# Mutating an antibody Fv against ribosome-binding factor A

The starting design is an antibody Fv modelled against ribosome-binding factor A from Fulvimarina manganoxydans. Every structure and every effect on binding described here is computed, not measured.

Target: MRDDMDRIETLIRSRIEEDFTNVPIVRVDVKPDTDEDGEDILWVRVIFDGQPADLDRRAVLKSIGRLRDVLEDIDVYDFPVISFASLADVHAASSA

Starting design: VH: QVQLQQWGAGLLKPSETLSLTCAVYGGSIINQFWSWIRQPPGKGLEWIGEIAGTGLTVYNPSLKSRVTISVDTSKNQFSLKLSSVTAADTAVYYCARLLSGLDEDEEDNWGQGTLVTVSS VL: DVVMTQSPLSLPVTPGEPASISCRSSQSLLDSDGKTYLDWYLQKPGQSPQLLIYLASNRYSGVPDRFSGSGSGTDFTLKISRVEAEDVGVYYCMQNLHSLITFGQGTKVEIK

A model of the two together, with the target as the first chain:
């Protein structure tokens, strides 16, 4: 587990909130891992309150590059893998 | 250089579920939007919906109650299911990657099309 | 939903003459990034649609220079400077700014 995860999580959440102003961002979960080739990755799960169509499509498309930019400023080169889940979807999954 | 190949059953009876699969060759499915688009015979193009490679879906409101688009990242494939079909669902169905407009040297890619006929 | 309206819907042409197709959107297609997300497609008989013009005015790779796109905001035009026989088919404009992607009705170009 990385010792700087609090800093990484704060940076990622801040950037996501800056880019997605049209919906409330409820939570951003970040989890370190490695891929099949042993390369370092960060699982980024963005939970938002709204409909998928409320997300800025351009911001979703740009999100990996934007996160990589801010992470590189603090010498973090783990590859961010980003997923988006609506709050309604999270509630539906927990009630099953 | 990216190629899309699609397959699935082309003849259905009313009330059955349409199921099509699109395989992506020559590129990763992740961090892209992948679309399904249909065209009834002699008519125009209708966008069905899209999926981001991590699972975010957006559907045409006229179809959303019957549509499921899914991705299987381990196979580099995405799929369409359309439930409770009627004759109005008869169309050529395409999978596609539409240009995002964000990067130079992006490709616009379409599958070969699958005619799905809903008979009586 | 963004409604895309094409004019004309049928366009008979004589080879060698110019052709022009209009497309209007019900909302601006200009994004805050300064780009205009309007694309033009040609569907030749029996084929999948193929991209001609992206971001209103850029020719896609391999598209002949007789095709040009122009316009901004809500009003767009595709021009063919000299129509060739291989240009027959149905032309569609498409907006790709919003998540609910929409096409125009199509303009059928045919030799008269």
């Amino acid at each position: 587990m990385r010792d700087d995860m609090d800093r990484i999580e704060t940076l990622i959440r801040s950037r996501i909130e800056e880019d997605f102003t049209n919906v409330p961002i409820v939570r951003v979960d970040v989890k370190p891992d490695t891929d099949e080739d042993g390369e370092d990755i960060l699982w980024v799960r963005v939970i938002f309150d709204g409909q998928p169509a409320d997300l800025d499509r351009r911001a979703v498309l740009k999100s990996i590059g934007r996160l990589r930019d801010v992470l590189e400023d603090i010498d973090v080169y783990d590859f961010p893998v980003i997923s988006f889940a609506s709050l309604a979807d999270v509630h539906a999954a927990s009630s099953a | 250089q990216v190629q899309l190949q699609q397959w699935g059953a082309g003849l259905l009876k009313p009330s059955e579920t349409l199921s099509l699969t699109c395989a992506v060759y020559g590129g990763s499915i992740i961090n892209q939007f992948w679309s399904w688009i249909r065209q009834p015979p002699g008519k125009g193009l209708e966008w069905i919906g899209e999926i981001a490679g991590t699972g975010l879906t957006v559907y045409n409101p006229s179809l959303k109650s019957r549509v499921t688009i899914s991705v299987d990242t381990s196979k580099n494939q995405f799929s369409l299911k359309l439930s409770s079909v009627t004759a109005a669902d008869t169309a050529v169905y395409y999978c596609a990657r539409l240009l995002s407009g964000l990067d130079e040297d992006e490709e616009d890619n379409w599958g070969q099309g699958t005619l799905v006929t809903v008979s009586s | 939903d963004v409604v895309m309206t094409q004019s004309p819907l049928s366009l008979p042409v004589t080879p060698g003459e110019p052709a022009s197709i209009s497309c209007r959107s019900s909302q601006s297609l200009l994004d805050s990034d300064g780009k205009t997300y309007l694309d033009w497609y040609l569907q030749k008989p029996g084929q999948s649609p193929q991209l001609l013009i992206y971001l209103a005015s850029n020719r896609y790779s391999g598209v002949p220079d007789r095709f040009s796109g122009s316009g901004s905001g809500t009003d767009f035009t595709l021009k063919i400077s000299r129509v060739e026989a291989e240009d027959v088919g149905v032309y569609y404009c498409m907006q790709n700014l919003h998540s609910l992607i929409t096409f125009g009705q199509g303009t059928k170009v045919e030799i008269k």

Binder residues carry H: for the heavy chain or L: for the light chain, and target residues have no prefix. Numbering is sequential along each chain, not by an antibody scheme.

The Fv sits mainly on a helical face. H:N31 rests against I64, H:F33 against V60 and L61, H:T54 against S83, H:L56 against P52, L55 and V60, and H:L102 against L61 and K62. Salt bridges join H:E50 to R57 and L:D33 to K62. L:Y37 lies against R58, while H:S100 and L:N96 supply hydrogen bonds.

## Trial 1: S to L at position H:100, I to L at position L:101

H:S100 makes a backbone hydrogen bond to R58, and L:I101 grazes R57. What do leucines do here?

Result: Predicted binding is improved, and both mutations enter the current lead. H:L100 keeps the bond and packs against R58 and L61, while L:L101 settles against R57, although the L:D33 salt bridge is lost. Better nonpolar packing, including on the arginines' hydrocarbon stems, probably helps, but neither mutation can take sole credit.

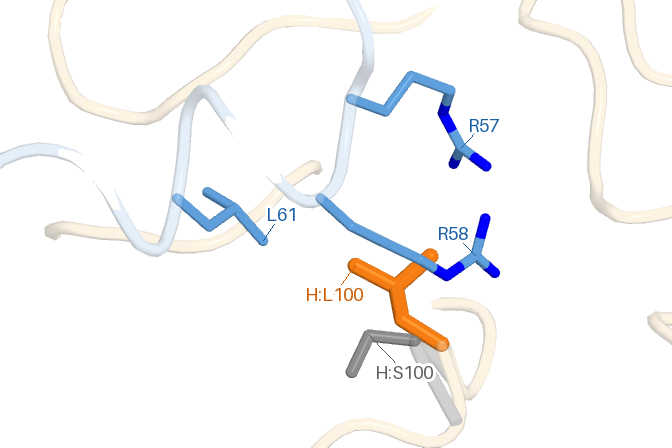
S to L at position H:100 near R57, R58 and L61, with the old side chain gray, the new one orange and target residues blue. Dashes in these pictures mark polar contacts in a single prediction; the text goes by what most predictions agree on, which may be fewer bonds.

## Trial 2: L to I at position H:99, N to S at position L:96

H:L99 has no steady target contact, whereas L:N96 hydrogen-bonds to R57 and R58. How does this pair fare?

Result: Predicted binding is weaker. H:I99 makes no lasting contact either, L:S96 bonds to R58 but not R57, and H:L56 leaves P52. The cost cannot be assigned to one mutation.

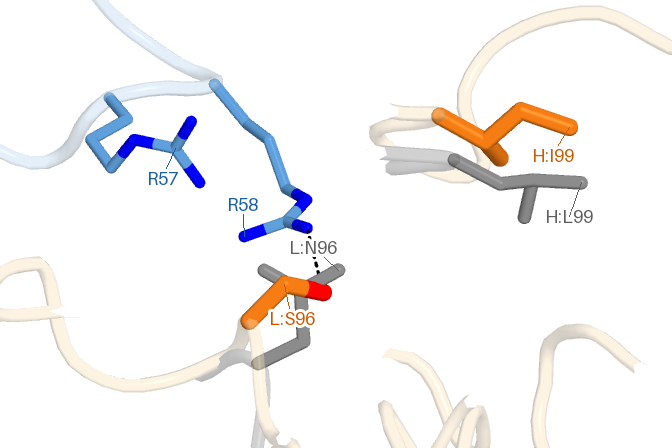
N to S at position L:96 and L to I at position H:99, with R57 and R58.

## Trial 3: N to Y at position L:96

What happens when an aromatic ring replaces the asparagine bonded to R57 and R58?

Result: The mutation is predicted to impair binding. L:Y96 only brushes R57, and both L:96 and H:L100 lose their bonds to R58. The ring may fit poorly in this lead's pose.

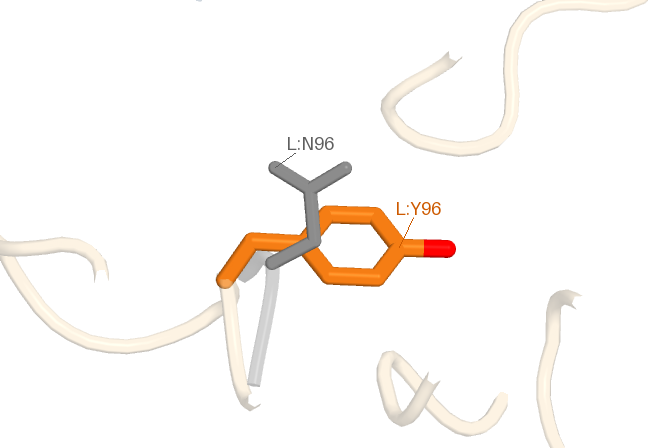
N to Y at position L:96, with no target residue close enough to draw.

## Trial 4: L to D at position H:56

H:L56 lies against P52, L55 and V60. What does aspartate do there?

Result: Predicted binding is greatly reduced. The complex no longer takes a reliable pose, so new contacts cannot be read. Burying a charge in this nonpolar patch would probably cost hydration with no partner to compensate.

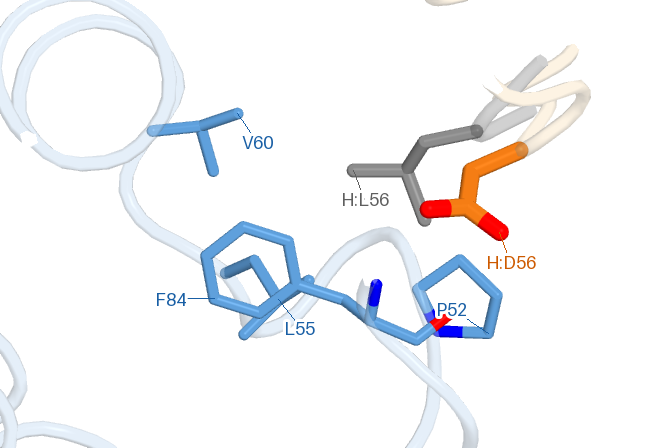
L to D at position H:56, with P52, L55, V60 and F84.

## Trial 5: L to N at position L:100

L:L100 just reaches A53. Does a polar side chain make a difference?

Result: Predicted binding is essentially unchanged, and the lead stays. L:N100 has no persistent contact, suggesting that the leucine contributes little.

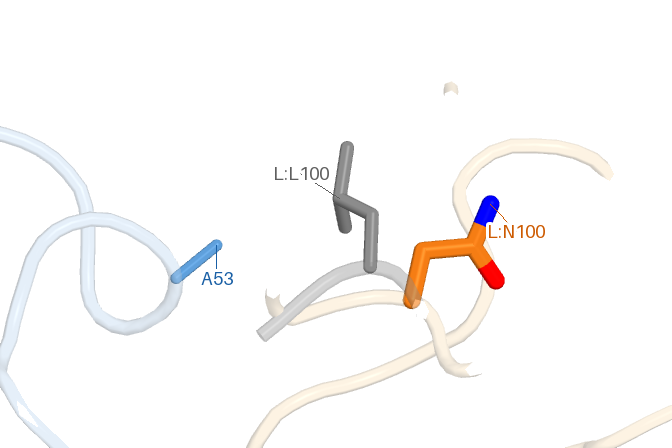
L to N at position L:100, with A53.

## Trial 6: V to L at position H:58

H:V58 packs against P52 and A53 in the current lead. How does a longer side chain fare?

Result: It is predicted to be harmful. H:L58 keeps A53 but loses P52, and H:L100 stops packing on R58. Compact valine probably matches this surface better.

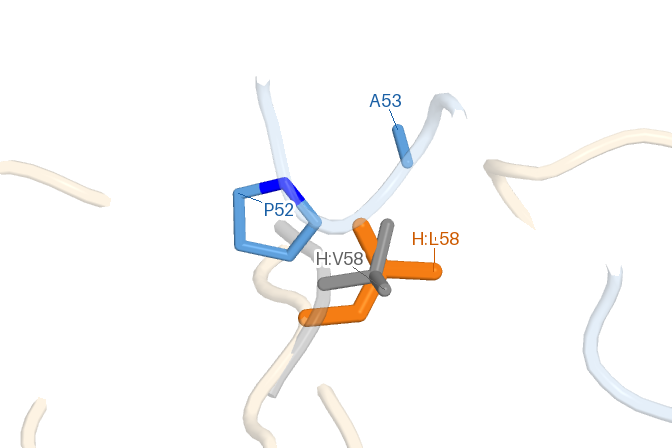
V to L at position H:58, with P52 and A53.

## Trial 7: A to F at position H:52

H:A52 makes no steady contact with the target. What follows from a much larger side chain?

Result: Predicted binding is stronger, and this becomes the current lead. H:F52 packs against V60, I64 and F84, apparently filling nonpolar space that alanine leaves empty. H:L56 gives up V60. Around R57, L:N96 loses its hydrogen bond, L:S99 gains a backbone bond and H:L100 adds packing.

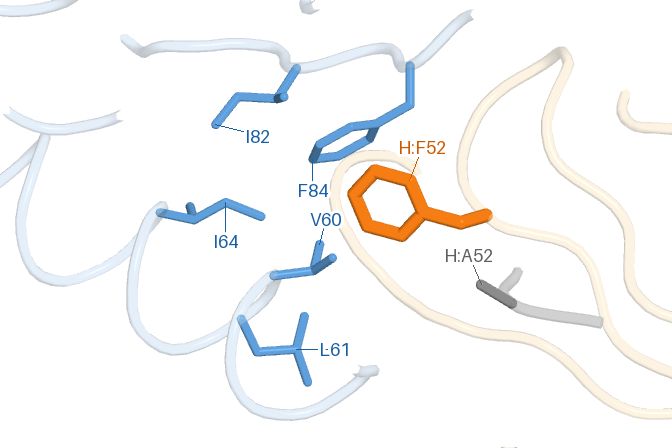
A to F at position H:52, with V60, L61, I64, I82 and F84.

## Trial 8: N to S at position L:96

L:N96 now holds only R58, through a backbone hydrogen bond. What does serine do in this setting?

Result: The mutation is predicted to be harmless, but it is not kept. L:S96 preserves the backbone bond and adds a further hydrogen bond to R58, perhaps offsetting the packing that H:L100 and H:L102 lose there.

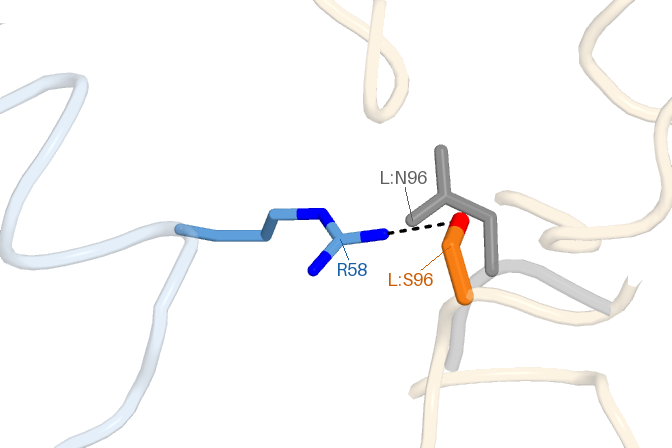
N to S at position L:96, with R58.

## Trial 9: N to Y at position L:96, L to I at position L:101

L:N96 bonds to R58, and L:L101 rests on R57. What if both change?

Result: Predicted binding stays about level, so neither is adopted. L:Y96 makes a backbone bond to R57 and L:I101 still packs there, while several R58 contacts disappear. The contrast with trial 3 suggests that tyrosine's effect depends on its surroundings.

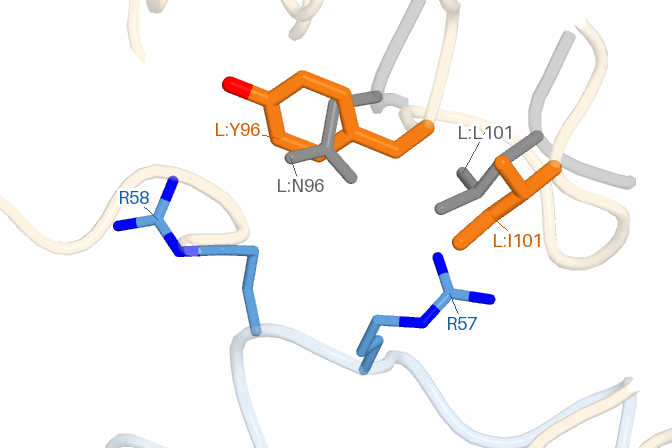
N to Y at position L:96 and L to I at position L:101, with R57 and R58.

## Trial 10: F to S at position H:52, L to T at position H:100

H:F52 contacts V60, I64 and F84, and H:L100 contacts R57, R58 and L61. How do small polar residues compare?

Result: Together they are predicted to impair binding. H:S52 loses steady contact, and H:T100 retains only the backbone bond to R58. Lost packing is the likely cause, though each position's share is unknown.

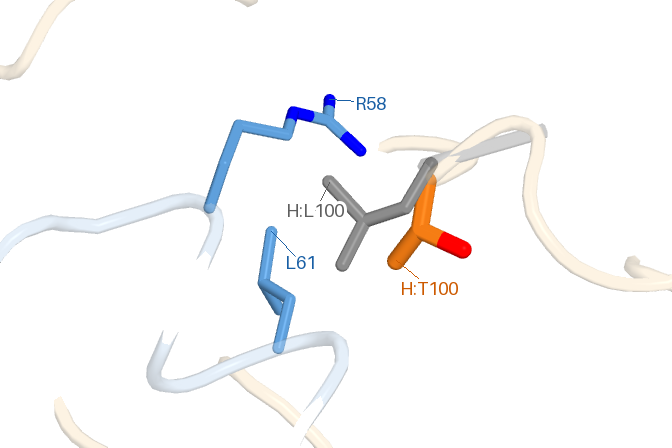
L to T at position H:100, with R58 and L61.

## Trial 11: T to M at position H:57, L to E at position L:97

H:T57 skims P52, while L:L97 skims R57 and R58. What do methionine and glutamate bring?

Result: Predicted binding is about the same, and the lead stands. H:M57 and L:E97 remain marginal contacts. The glutamate forms no salt bridge, so being near arginines is apparently not enough.

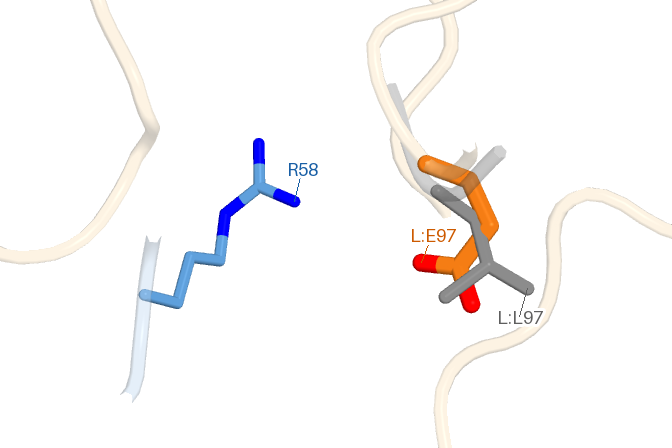
L to E at position L:97, with R58.

## Trial 12: F to M at position H:33

H:F33 covers R57, V60 and L61. What happens with a flexible chain in place of the ring?

Result: Predicted binding is reduced. H:M33 loses V60, and H:L100 no longer packs against either arginine. The broad, rigid ring probably fills the site better and supports neighboring contacts.

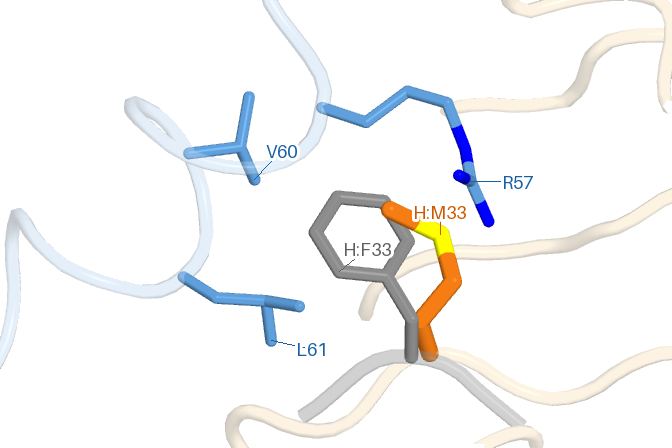
F to M at position H:33, with R57, V60 and L61.

## Trial 13: T to P at position H:54

In the current lead, H:T54 has no stable target contact. What does proline do in this CDR-H2 position?

Result: It is predicted to be helpful and is carried forward. H:P54 makes no steady contact either, so contacts do not explain the gain. Proline may stiffen the loop bearing H:F52 and H:L56.

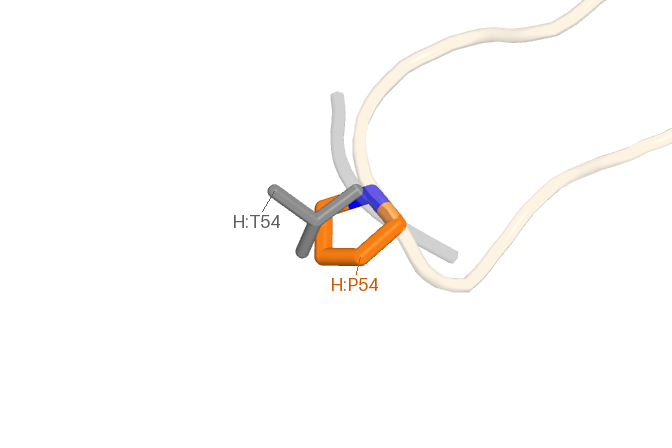
T to P at position H:54, with no target residue close enough to draw.

## Trial 14: T to N at position L:36

L:T36, in CDR-L1, does not consistently touch the target. Does asparagine matter here?

Result: Predicted binding is effectively unchanged, and threonine stays. L:N36 also makes no regular contact, which likely explains the tolerance.

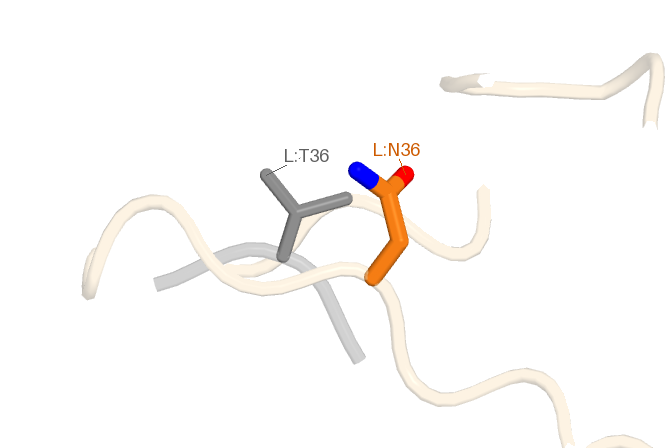
T to N at position L:36, with no target residue close enough to draw.

## Trial 15: L to H at position L:97

L:L97 lightly touches R57 and R58. How does histidine compare?

Result: The swap is predicted to be harmless and is not retained. L:H97 only grazes R58. Neighboring L:H98 gains a backbone bond to R57, with no evident benefit.

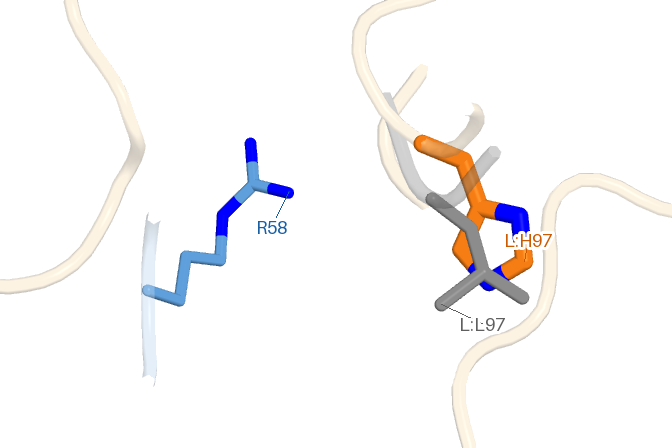
L to H at position L:97, with R58.

## Trial 16: S to Q at position L:99

L:S99 has a backbone hydrogen bond to R57. What does the longer glutamine do?

Result: Predicted binding holds roughly steady, and the lead remains. L:Q99 loses the bond and merely brushes R57, so that bond seems dispensable.

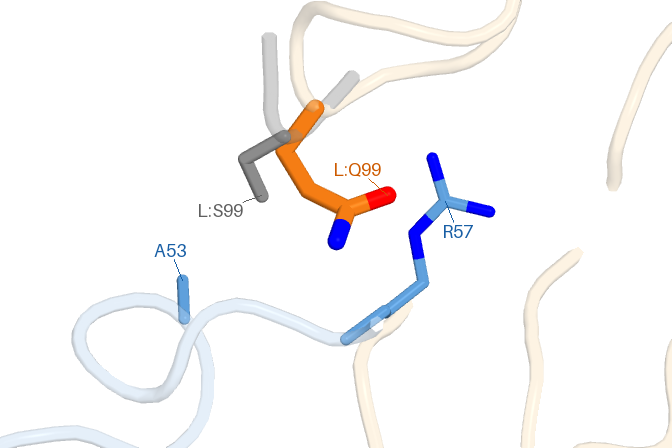
S to Q at position L:99, with A53 and R57.

## Trial 17: L to I at position H:99, L to H at position L:97

H:L99 has no lasting contact, and L:L97 sits at the edge of R57 and R58. What do these mutations do together?

Result: Predicted binding is about unchanged, and neither is kept. The contacts mirror trial 15, suggesting that H:I99, still without steady contact, has little effect in this lead.

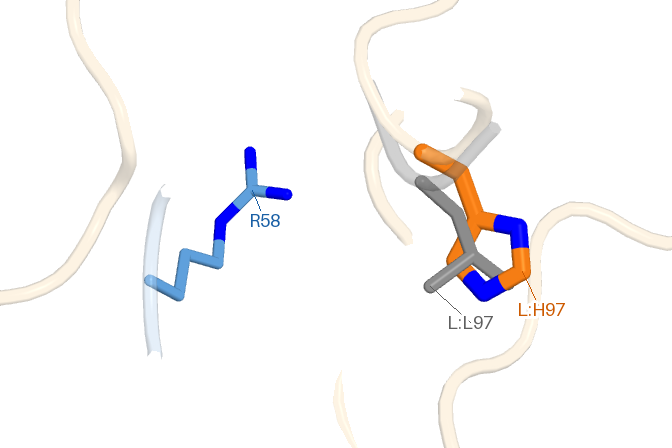
L to H at position L:97, with R58.

## The final design

The best design comes from trial 13. It carries A to F at position H:52, T to P at position H:54, S to L at position H:100 and I to L at position L:101. Its predicted binding is far stronger than the start's, and its interface is modelled with confidence.

Final design: VH: QVQLQQWGAGLLKPSETLSLTCAVYGGSIINQFWSWIRQPPGKGLEWIGEIFGPGLTVYNPSLKSRVTISVDTSKNQFSLKLSSVTAADTAVYYCARLLLGLDEDEEDNWGQGTLVTVSS VL: DVVMTQSPLSLPVTPGEPASISCRSSQSLLDSDGKTYLDWYLQKPGQSPQLLIYLASNRYSGVPDRFSGSGSGTDFTLKISRVEAEDVGVYYCMQNLHSLLTFGQGTKVEIK

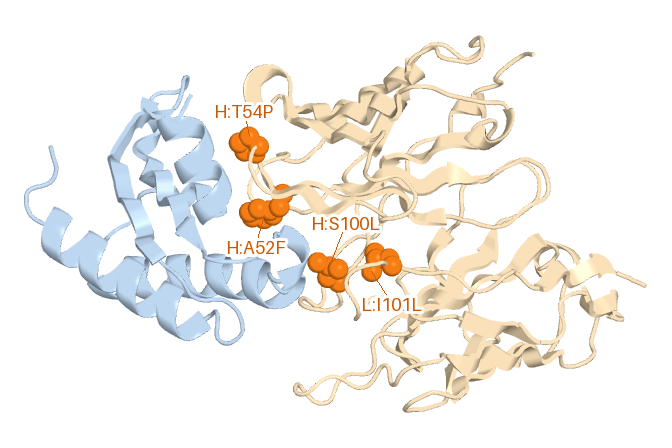
The whole final complex, with the target pale blue, the binder pale orange and side chains that differ from the start as orange spheres.

## What this target wants

The predictions favor well-fitted nonpolar side chains over the target's helical face and adjoining strands. That means phenylalanine at H:33 over R57, V60 and L61, and at H:52 against V60, I64 and F84. It also means leucine at H:56 among F48, P52, L55 and F84, and compact valine at H:58 on P52 and A53. Proline is favored at H:54, possibly for loop shape.

The basic residues R57, R58 and K62 take both packing and polar partners. In the final model, H:L100, H:L102, L:Y37 and L:L101 lie against them, H:E50 and L:D33 form salt bridges, and L:N96 hydrogen-bonds to R58. At the strands, H:I30 rests on F79 and V81, and H:N31 bonds to the backbone of P80 and I82. Several of these residues are never mutated, so their individual worth is untested.

The predictions argue most strongly against aspartate at H:56, and also against methionine at H:33, leucine at H:58, and small polar residues at H:52 and H:100 together. Changes at L:96 depend on context and bring no predicted gain, while H:57, L:36, L:97, L:99 and L:100 tolerate the substitutions tried.